# Tuning a nanobody against a plasmid stabilization protein

The target is a plasmid stabilization system protein from Verrucomicrobiota, possibly a single domain of it. The site combines an exposed β-strand with neighboring helices that carry hydrophobic and charged side chains.

Target sequence: MGGYEVFMHLTVLESVPKSGAQRQRIMNFIRSLREKPDTPGDFLDKDTSLRVRQVKIVGDYAITYWVDAPVKAVMVVDVRLADN

Starting nanobody: QVQLVESGGGSVQAGGSLRLSCAASGRSISTYNVAWFRQAPGKERENVAVIYSVGGYTYYAESVKGRFTISRDNAKNTVYLQMNSLKPEDTAVYYCAANNNKWINVDGNEPYDYWGQGTQVTVSS

A model of the two together, with the target as the first chain:
């Protein structure tokens, strides 16, 4: 299942920690989706257009992403504190 | 339109340091993703480092990690590339480039719309 590109929306960068162990864990998880785009999150949610998205908890943060299989891309759309 | 002008290139002995500057005009650099590229004679242009417009996120090519640091000074509308522990293999024309893409590739491999004229860096052994 490898060979996917992973994209992050620029607003995600505003929410990812700027340094430290949590930043590294978050970025390592996001990069891992290049090789394992079908990684299941801890739960699912839907956006306003009813797109089903994966939500993965990494440390204190929830990472939201979805897979665009026709173009072999993973779209990371949100990172926020998990208790928000 | 943003215009980019590089400066700070020159000749230096191996092990030395240089700081390149990418001065922007026309638009604030704060809203752009900015990259440094380099091209040695006979080789393809390669991405060296990127600083993104938000988040403080940076990307570095493996060949320069730990030696080069990209930074942004929005008050001076300038992006810098601090190059330490220079090697002869770093000899190239260095270019700064900018885009305003909303989606970034985590590997730093996206196209750029605005380019400077380049500045020569020569590292002698």
């Amino acid at each position: 299942m490898g060979g996917y590109e992973v994209f992050m929306h620029l607003t995600v960068l505003e929410s990812v920690p700027k340094s430290g162990a949590q930043r590294q864990r978050i970025m390592n998880f996001i990069r891992s989706l290049r090789e394992k785009p079908d990684t299941p999150g801890d739960f699912l949610d839907k956006d306003t257009s009813l797109r089903v998205r994966q939500v993965k908890i990494v440390g204190d943060y929830a990472i939201t992403y979805w897979v665009d299989a026709p173009v072999k891309a993973v779209m990371v759309v949100d990172v926020r504190l998990a208790d928000n | 339109q943003v215009q980019l002008v590089e400066s700070g290139g020159g000749s230096v002995q191996a092990g030395g340091s240089l700081r390149l500057s990418c001065a922007a005009s026309g638009r604030s650099i704060s809203t752009y993703n900015v990259a440094w590229f380099r091209q040695a004679p006979g080789k393809e242009r390669e991405n060296v480092a990127v600083i993104y417009s938000v988040g403080g996120y940076t990307y570095y090519a493996e060949s320069v990690k730990g030696r080069f640091t990209i930074s942004r000074d929005n008050a001076k509308n300038t992006v810098y590339l601090q190059m330490n522990s220079l090697k002869p293999e770093d000899t190239a024309v260095y270019y700064c480039a900018a885009n305003n893409n909303k989606w970034i590739n985590v590997d730093g491999n996206e196209p750029y719309d605005y380019w400077g004229q380049g500045t020569q860096v020569t590292v002698s052994s």

All structures and effects on binding here are computed, based on how a structure prediction model judges the interface, and none is measured. Numbering runs sequentially along each chain, without an antibody scheme.

At the start, the binder's CDR3 lies along the target strand, with K102, I104 and V106 making backbone hydrogen bonds to target L10, M8 and V6, respectively. CDR2 rests on the helices. Each mutant is built on the baseline, the best design so far, and compared with it.

## CDR3 beside the target's arginines

D107->H is predicted to stabilize the complex. The aspartate forms a salt bridge with target R34. Histidine gives that up but still packs on R34, adds packing on target R31 and hydrogen-bonds to its backbone, while binder V106 reaches target I30. A ring lying against both arginines may be worth more than an exposed charge pair. H107 enters the baseline.

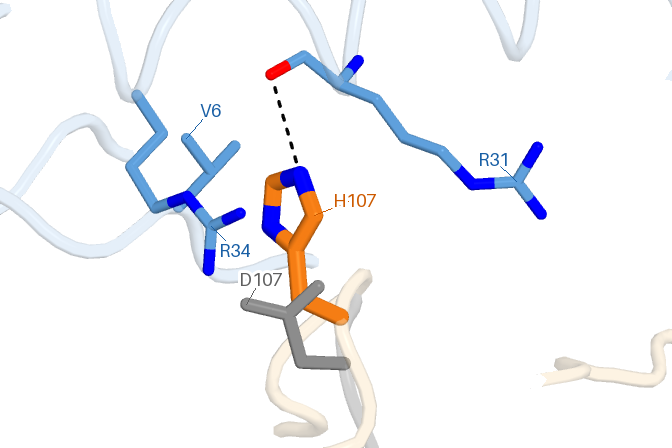
D107->H near target V6, R31 and R34, with the old side chain in gray, the new one in orange and target residues in blue. Dashes in these pictures mark polar contacts in a single prediction; the text goes by what most predictions agree on, which may be fewer bonds.

H107->K underperforms in silico. Lysine touches target R34 but loses both the packing and the hydrogen bond at R31. Its positive charge is probably also unwelcome beside arginines, so histidine stays.

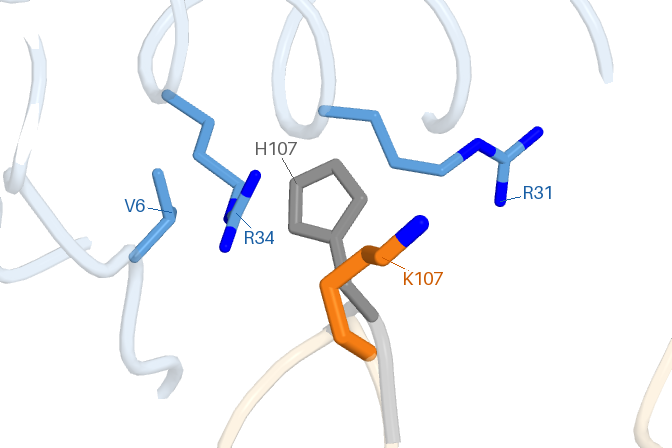
H107->K beside target V6, R31 and R34.

## The strand pairing and its surroundings

Y52->N together with V106->A is predicted to destabilize the complex. In CDR2, N52 packs on target L13, which the tyrosine only grazes in this baseline. A106 keeps the backbone bond to target V6 and gains one to R31, but no longer packs on I30 or R31. That lost packing is a plausible cost, though the changes are not separated. Neither is kept.

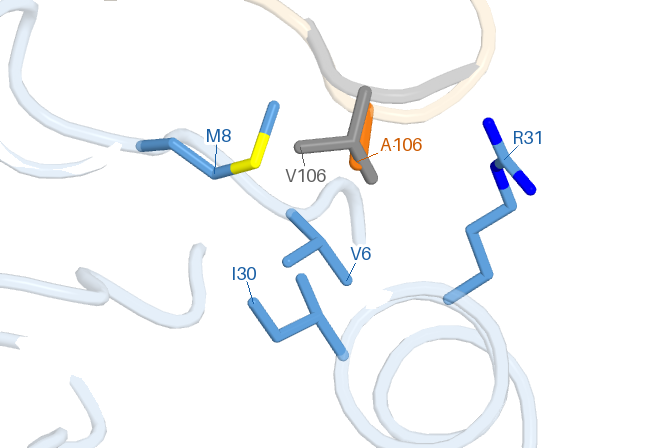
V106->A among target V6, M8, I30 and R31.

E110->D outperforms the baseline in silico and is carried forward. Neither side chain at this CDR3 position makes steady contact with the target, so the contacts do not explain the gain.

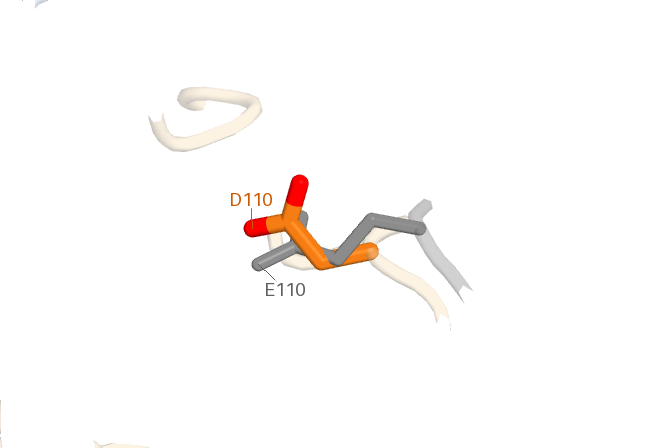
E110->D, with no target residue near enough to be drawn.

With I104->L, the complex is predicted to be less stable. Both isomers pack on target L10 and keep the backbone bond to M8, so the contacts offer no explanation. Isoleucine branches at its β-carbon, which generally suits a strand, and that may be why it is preferred to leucine.

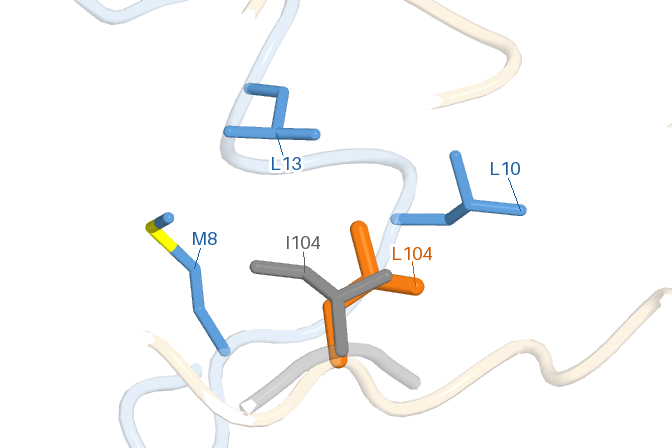
I104->L next to target M8, L10 and L13.

The mutant combining N33->I and N105->A underperforms in silico. In CDR1, position 33 goes from brushing target L10 to having no steady contact. A105 still packs on target F7 but cannot make the asparagine's hydrogen bond to E5. Binder H107 gains a hydrogen bond to target R34, which evidently does not compensate. Either change could be responsible, and both are dropped.

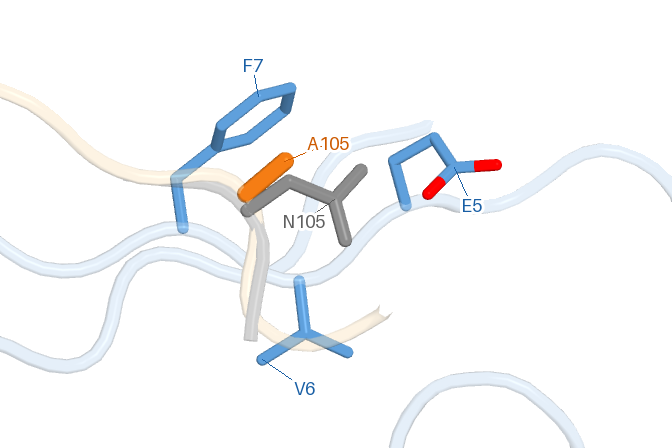
N105->A alongside target E5, V6 and F7.

Pairing I104->V with V106->I is predicted to stabilize the complex. Each position keeps its backbone bond and its packing partners: target L10 for 104, and V6, M8, I30 and R31 for 106. Nearby, binder N105 now packs on target E5, H107 reaches V6, and the G56 backbone hydrogen-bonds to R23. Shifting bulk along the strand may seat the nanobody more closely, but the credit belongs to the pair. Both join H107 and D110 in the baseline.

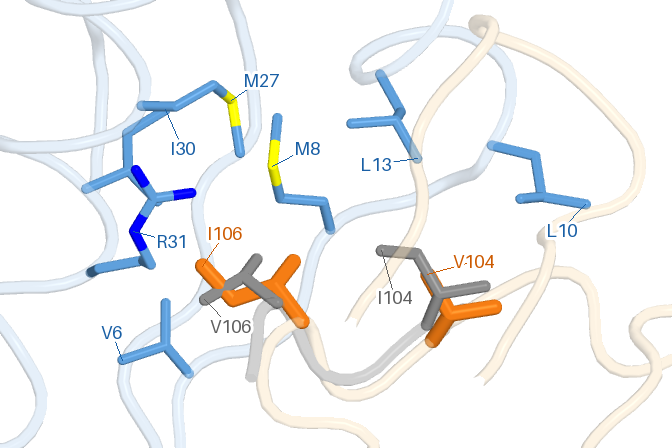
I104->V and V106->I with target V6, M8, L10, L13, I30 and R31.

## Where CDR2 and CDR3 meet target L10

V54->I plus K102->V is predicted to destabilize the complex. I54 packs on target L10 and E14, as valine does. V102, like lysine, packs on target H9 and makes a backbone bond to L10. The unchanged contacts point to neither change as the cause, and the baseline stands.

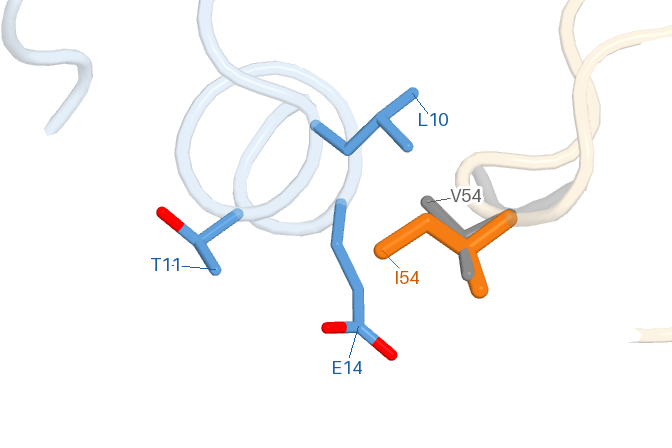
V54->I near target L10, T11 and E14.

W103->Y with V104->F underperforms by a wide margin in silico. Tryptophan spans target F7, M8, H9 and M75, whereas the smaller tyrosine loses F7. F104 extends beyond target L10 to M8 and L13, yet the backbones of binder G55 and G56 lose their hydrogen bonds to R23. Reduced cover at 103 and crowding at 104 could both contribute.

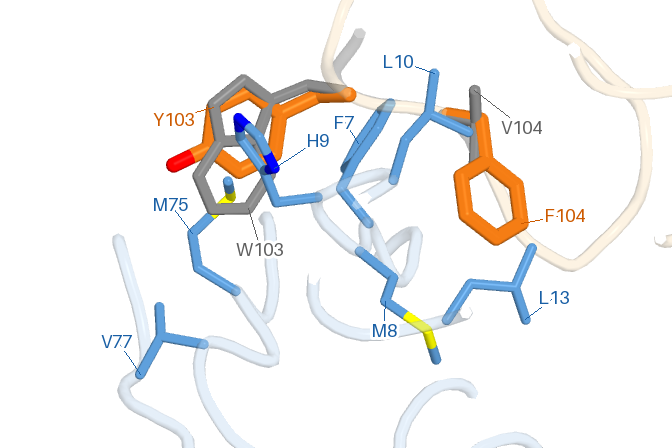
W103->Y and V104->F against target F7, M8, H9, L10, L13 and M75.

## Along the CDR3 strand

Combining S53->N and N105->I is predicted to destabilize the complex greatly. Position 53 only skims target L10 with either residue. I105 retains packing on target E5 and F7 but forfeits the hydrogen bond to E5. Binder I106 also trades target I30 for M27, and G56 loses its bond to R23. A nonpolar group against a carboxylate is a likely liability, although the share due to N53 is unknown.

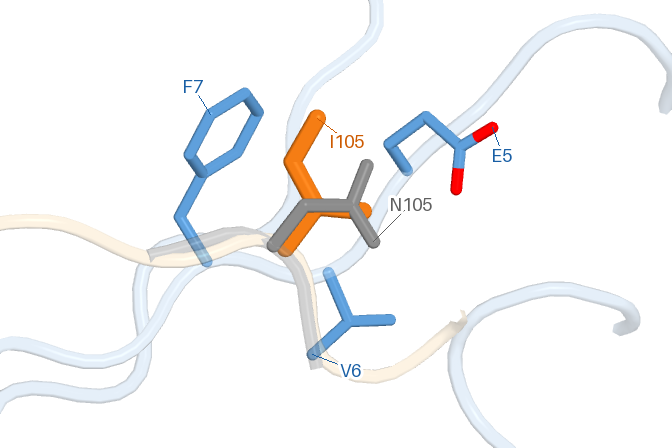
N105->I beside target E5, V6 and F7.

V104->I with H107->D, which restores both starting residues, strongly underperforms in silico. I104 adds packing on target M8 and L13. D107 regains the salt bridge to target R34 but lacks histidine's packing on V6 and R31, and both CDR2 glycines lose their bonds to R23. The result agrees with the earlier preference for histidine, without revealing the separate effect of I104.

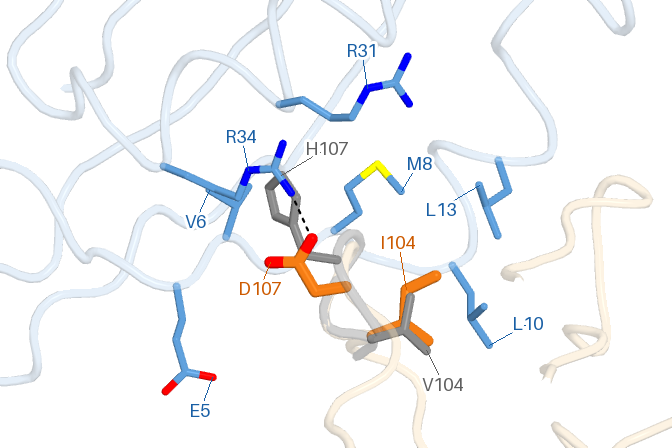
V104->I and H107->D with target V6, M8, L10, L13, R31 and R34.

H107->T brings a large predicted loss of stability. Threonine keeps contact with target R34 and finds a hydrogen bond to E5, but leaves V6 and R31. The glycine bonds to target R23 disappear too. Aspartate, lysine and threonine all touch R34 without packing on R31, which suggests that histidine's reach to R31 matters.

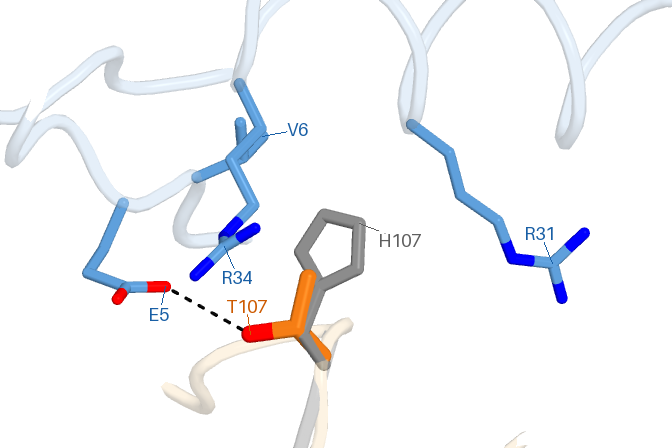
H107->T near target E5, V6, R31 and R34.

## The helix face and the strand beside it

V54->I on its own underperforms in silico. It still packs on target L10 and E14, but binder Y52 loses contact with target L13. The extra carbon may nudge CDR2 away from a surface that valine already fits.

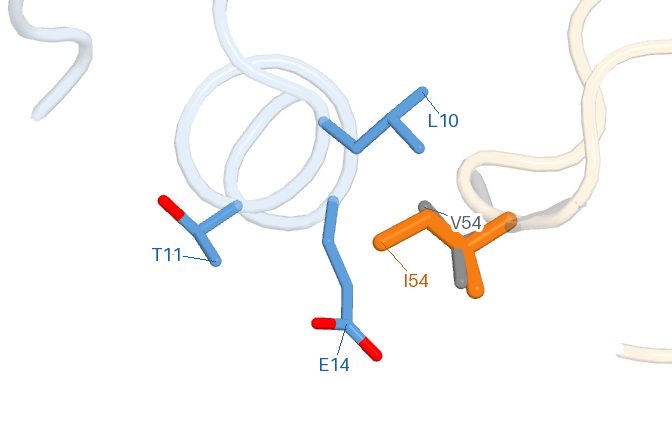
V54->I alone, with target L10, T11 and E14.

K102->V by itself leaves the predicted stability about the same, and K102 is retained. Packing on target H9 and the backbone bond to L10 both persist, so the lysine's charge appears dispensable. These single changes point to V54->I as the likely burden in the earlier pair.

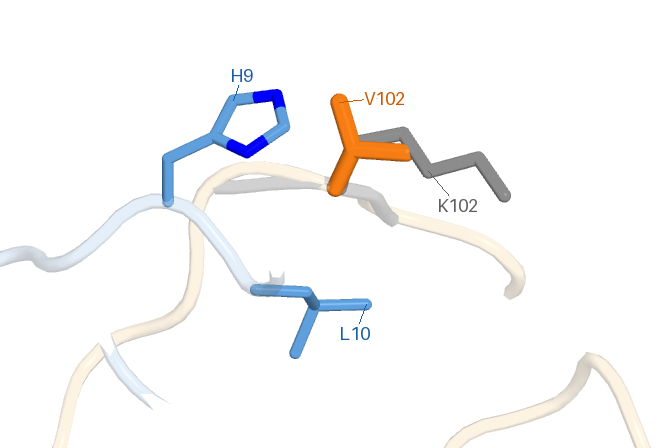
K102->V next to target H9 and L10.

V104->Y is predicted to destabilize the complex severely. Like phenylalanine, tyrosine keeps the backbone bond to target M8 and spreads its packing from L10 onto M8 and L13. Binder G55 and G56 again lose target R23, and K102 loses its packing on H9. The ring probably acts as a wedge, gaining local contact while holding CDR2 off the helix.

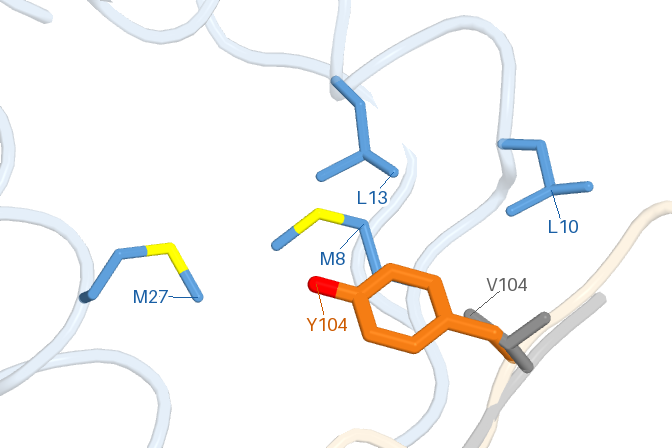
V104->Y among target M8, L10, L13 and M27.

N105->L falls far below the baseline in silico. Leucine packs on target E5 and F7 but cannot hydrogen-bond to E5. Binder N109 loses its own bond to E5, and H107 slips off target V6. This single change supports what the alanine and isoleucine mutants suggest: the glutamate needs a polar partner here.

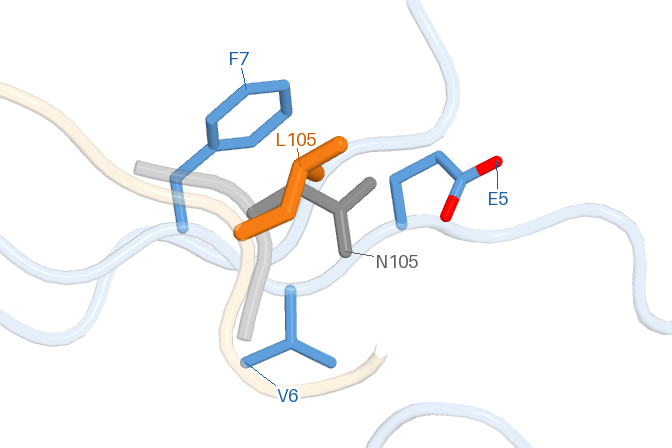
N105->L alongside target E5, V6 and F7.

Y52->V makes no appreciable difference in silico, so the tyrosine remains. Valine gives up the packing on target L13 and only brushes it and L10, while binder V104 picks up L13. That substitute contact may be why the ring is not missed.

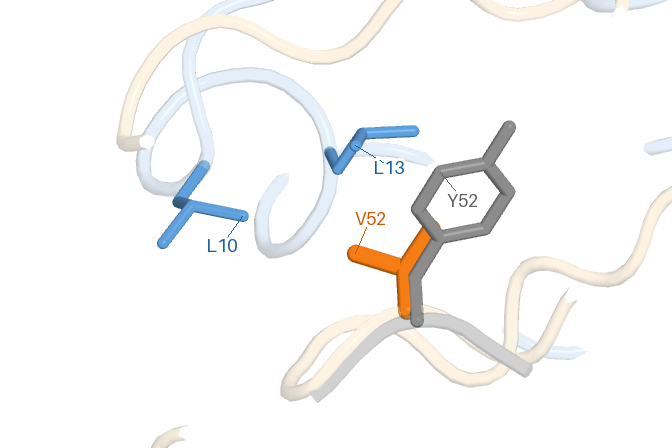
Y52->V near target L10 and L13.

## What the target wants

The best design carries I104->V, V106->I, D107->H and E110->D. It far outperforms the starting nanobody in silico, and its interface is predicted with confidence.

Final nanobody: QVQLVESGGGSVQAGGSLRLSCAASGRSISTYNVAWFRQAPGKERENVAVIYSVGGYTYYAESVKGRFTISRDNAKNTVYLQMNSLKPEDTAVYYCAANNNKWVNIHGNDPYDYWGQGTQVTVSS

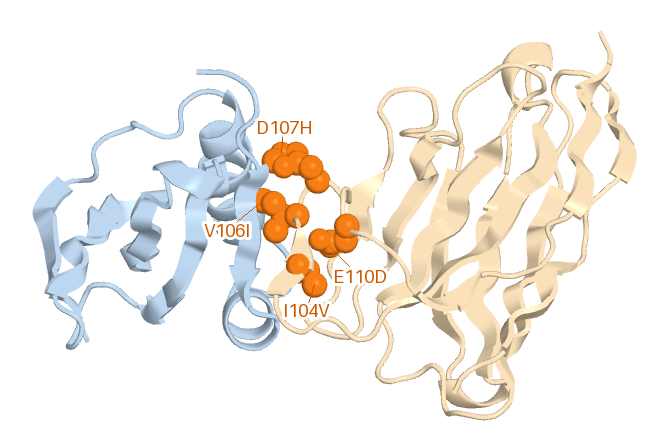
The final complex, with the target in pale blue, the binder in pale orange and the side chains that differ from the start as orange spheres.

The predictions favor a CDR3 that pairs backbone to backbone with the target strand through positions 102, 104 and 106. They prefer compact, β-branched hydrophobic side chains at the last two, best as V104 on target L10 together with I106 against target V6, M8, I30 and R31. Position 105 does best as asparagine, hydrogen-bonded to target E5, and 107 as histidine, lying across target R31 and R34. W103 covers target F7 through H9 and M75, though it is never changed alone. D110 is favored for reasons the contacts do not show.

In CDR2, the favored arrangement has a small V54 on target L10 and E14, with the G55 and G56 backbones bonded to R23. Y57, which is untested, packs on target L13 and M27 and hydrogen-bonds to R31. Positions 52 and 102 each tolerate valine.

The predictions argue against leucine or an aromatic ring at 104, a nonpolar residue at 105, isoleucine at 54, and aspartate, lysine or threonine at 107. Above all, they warn against gaining a local contact while CDR2 loses its hold on target R23, a pattern shared by most of the largest computed losses.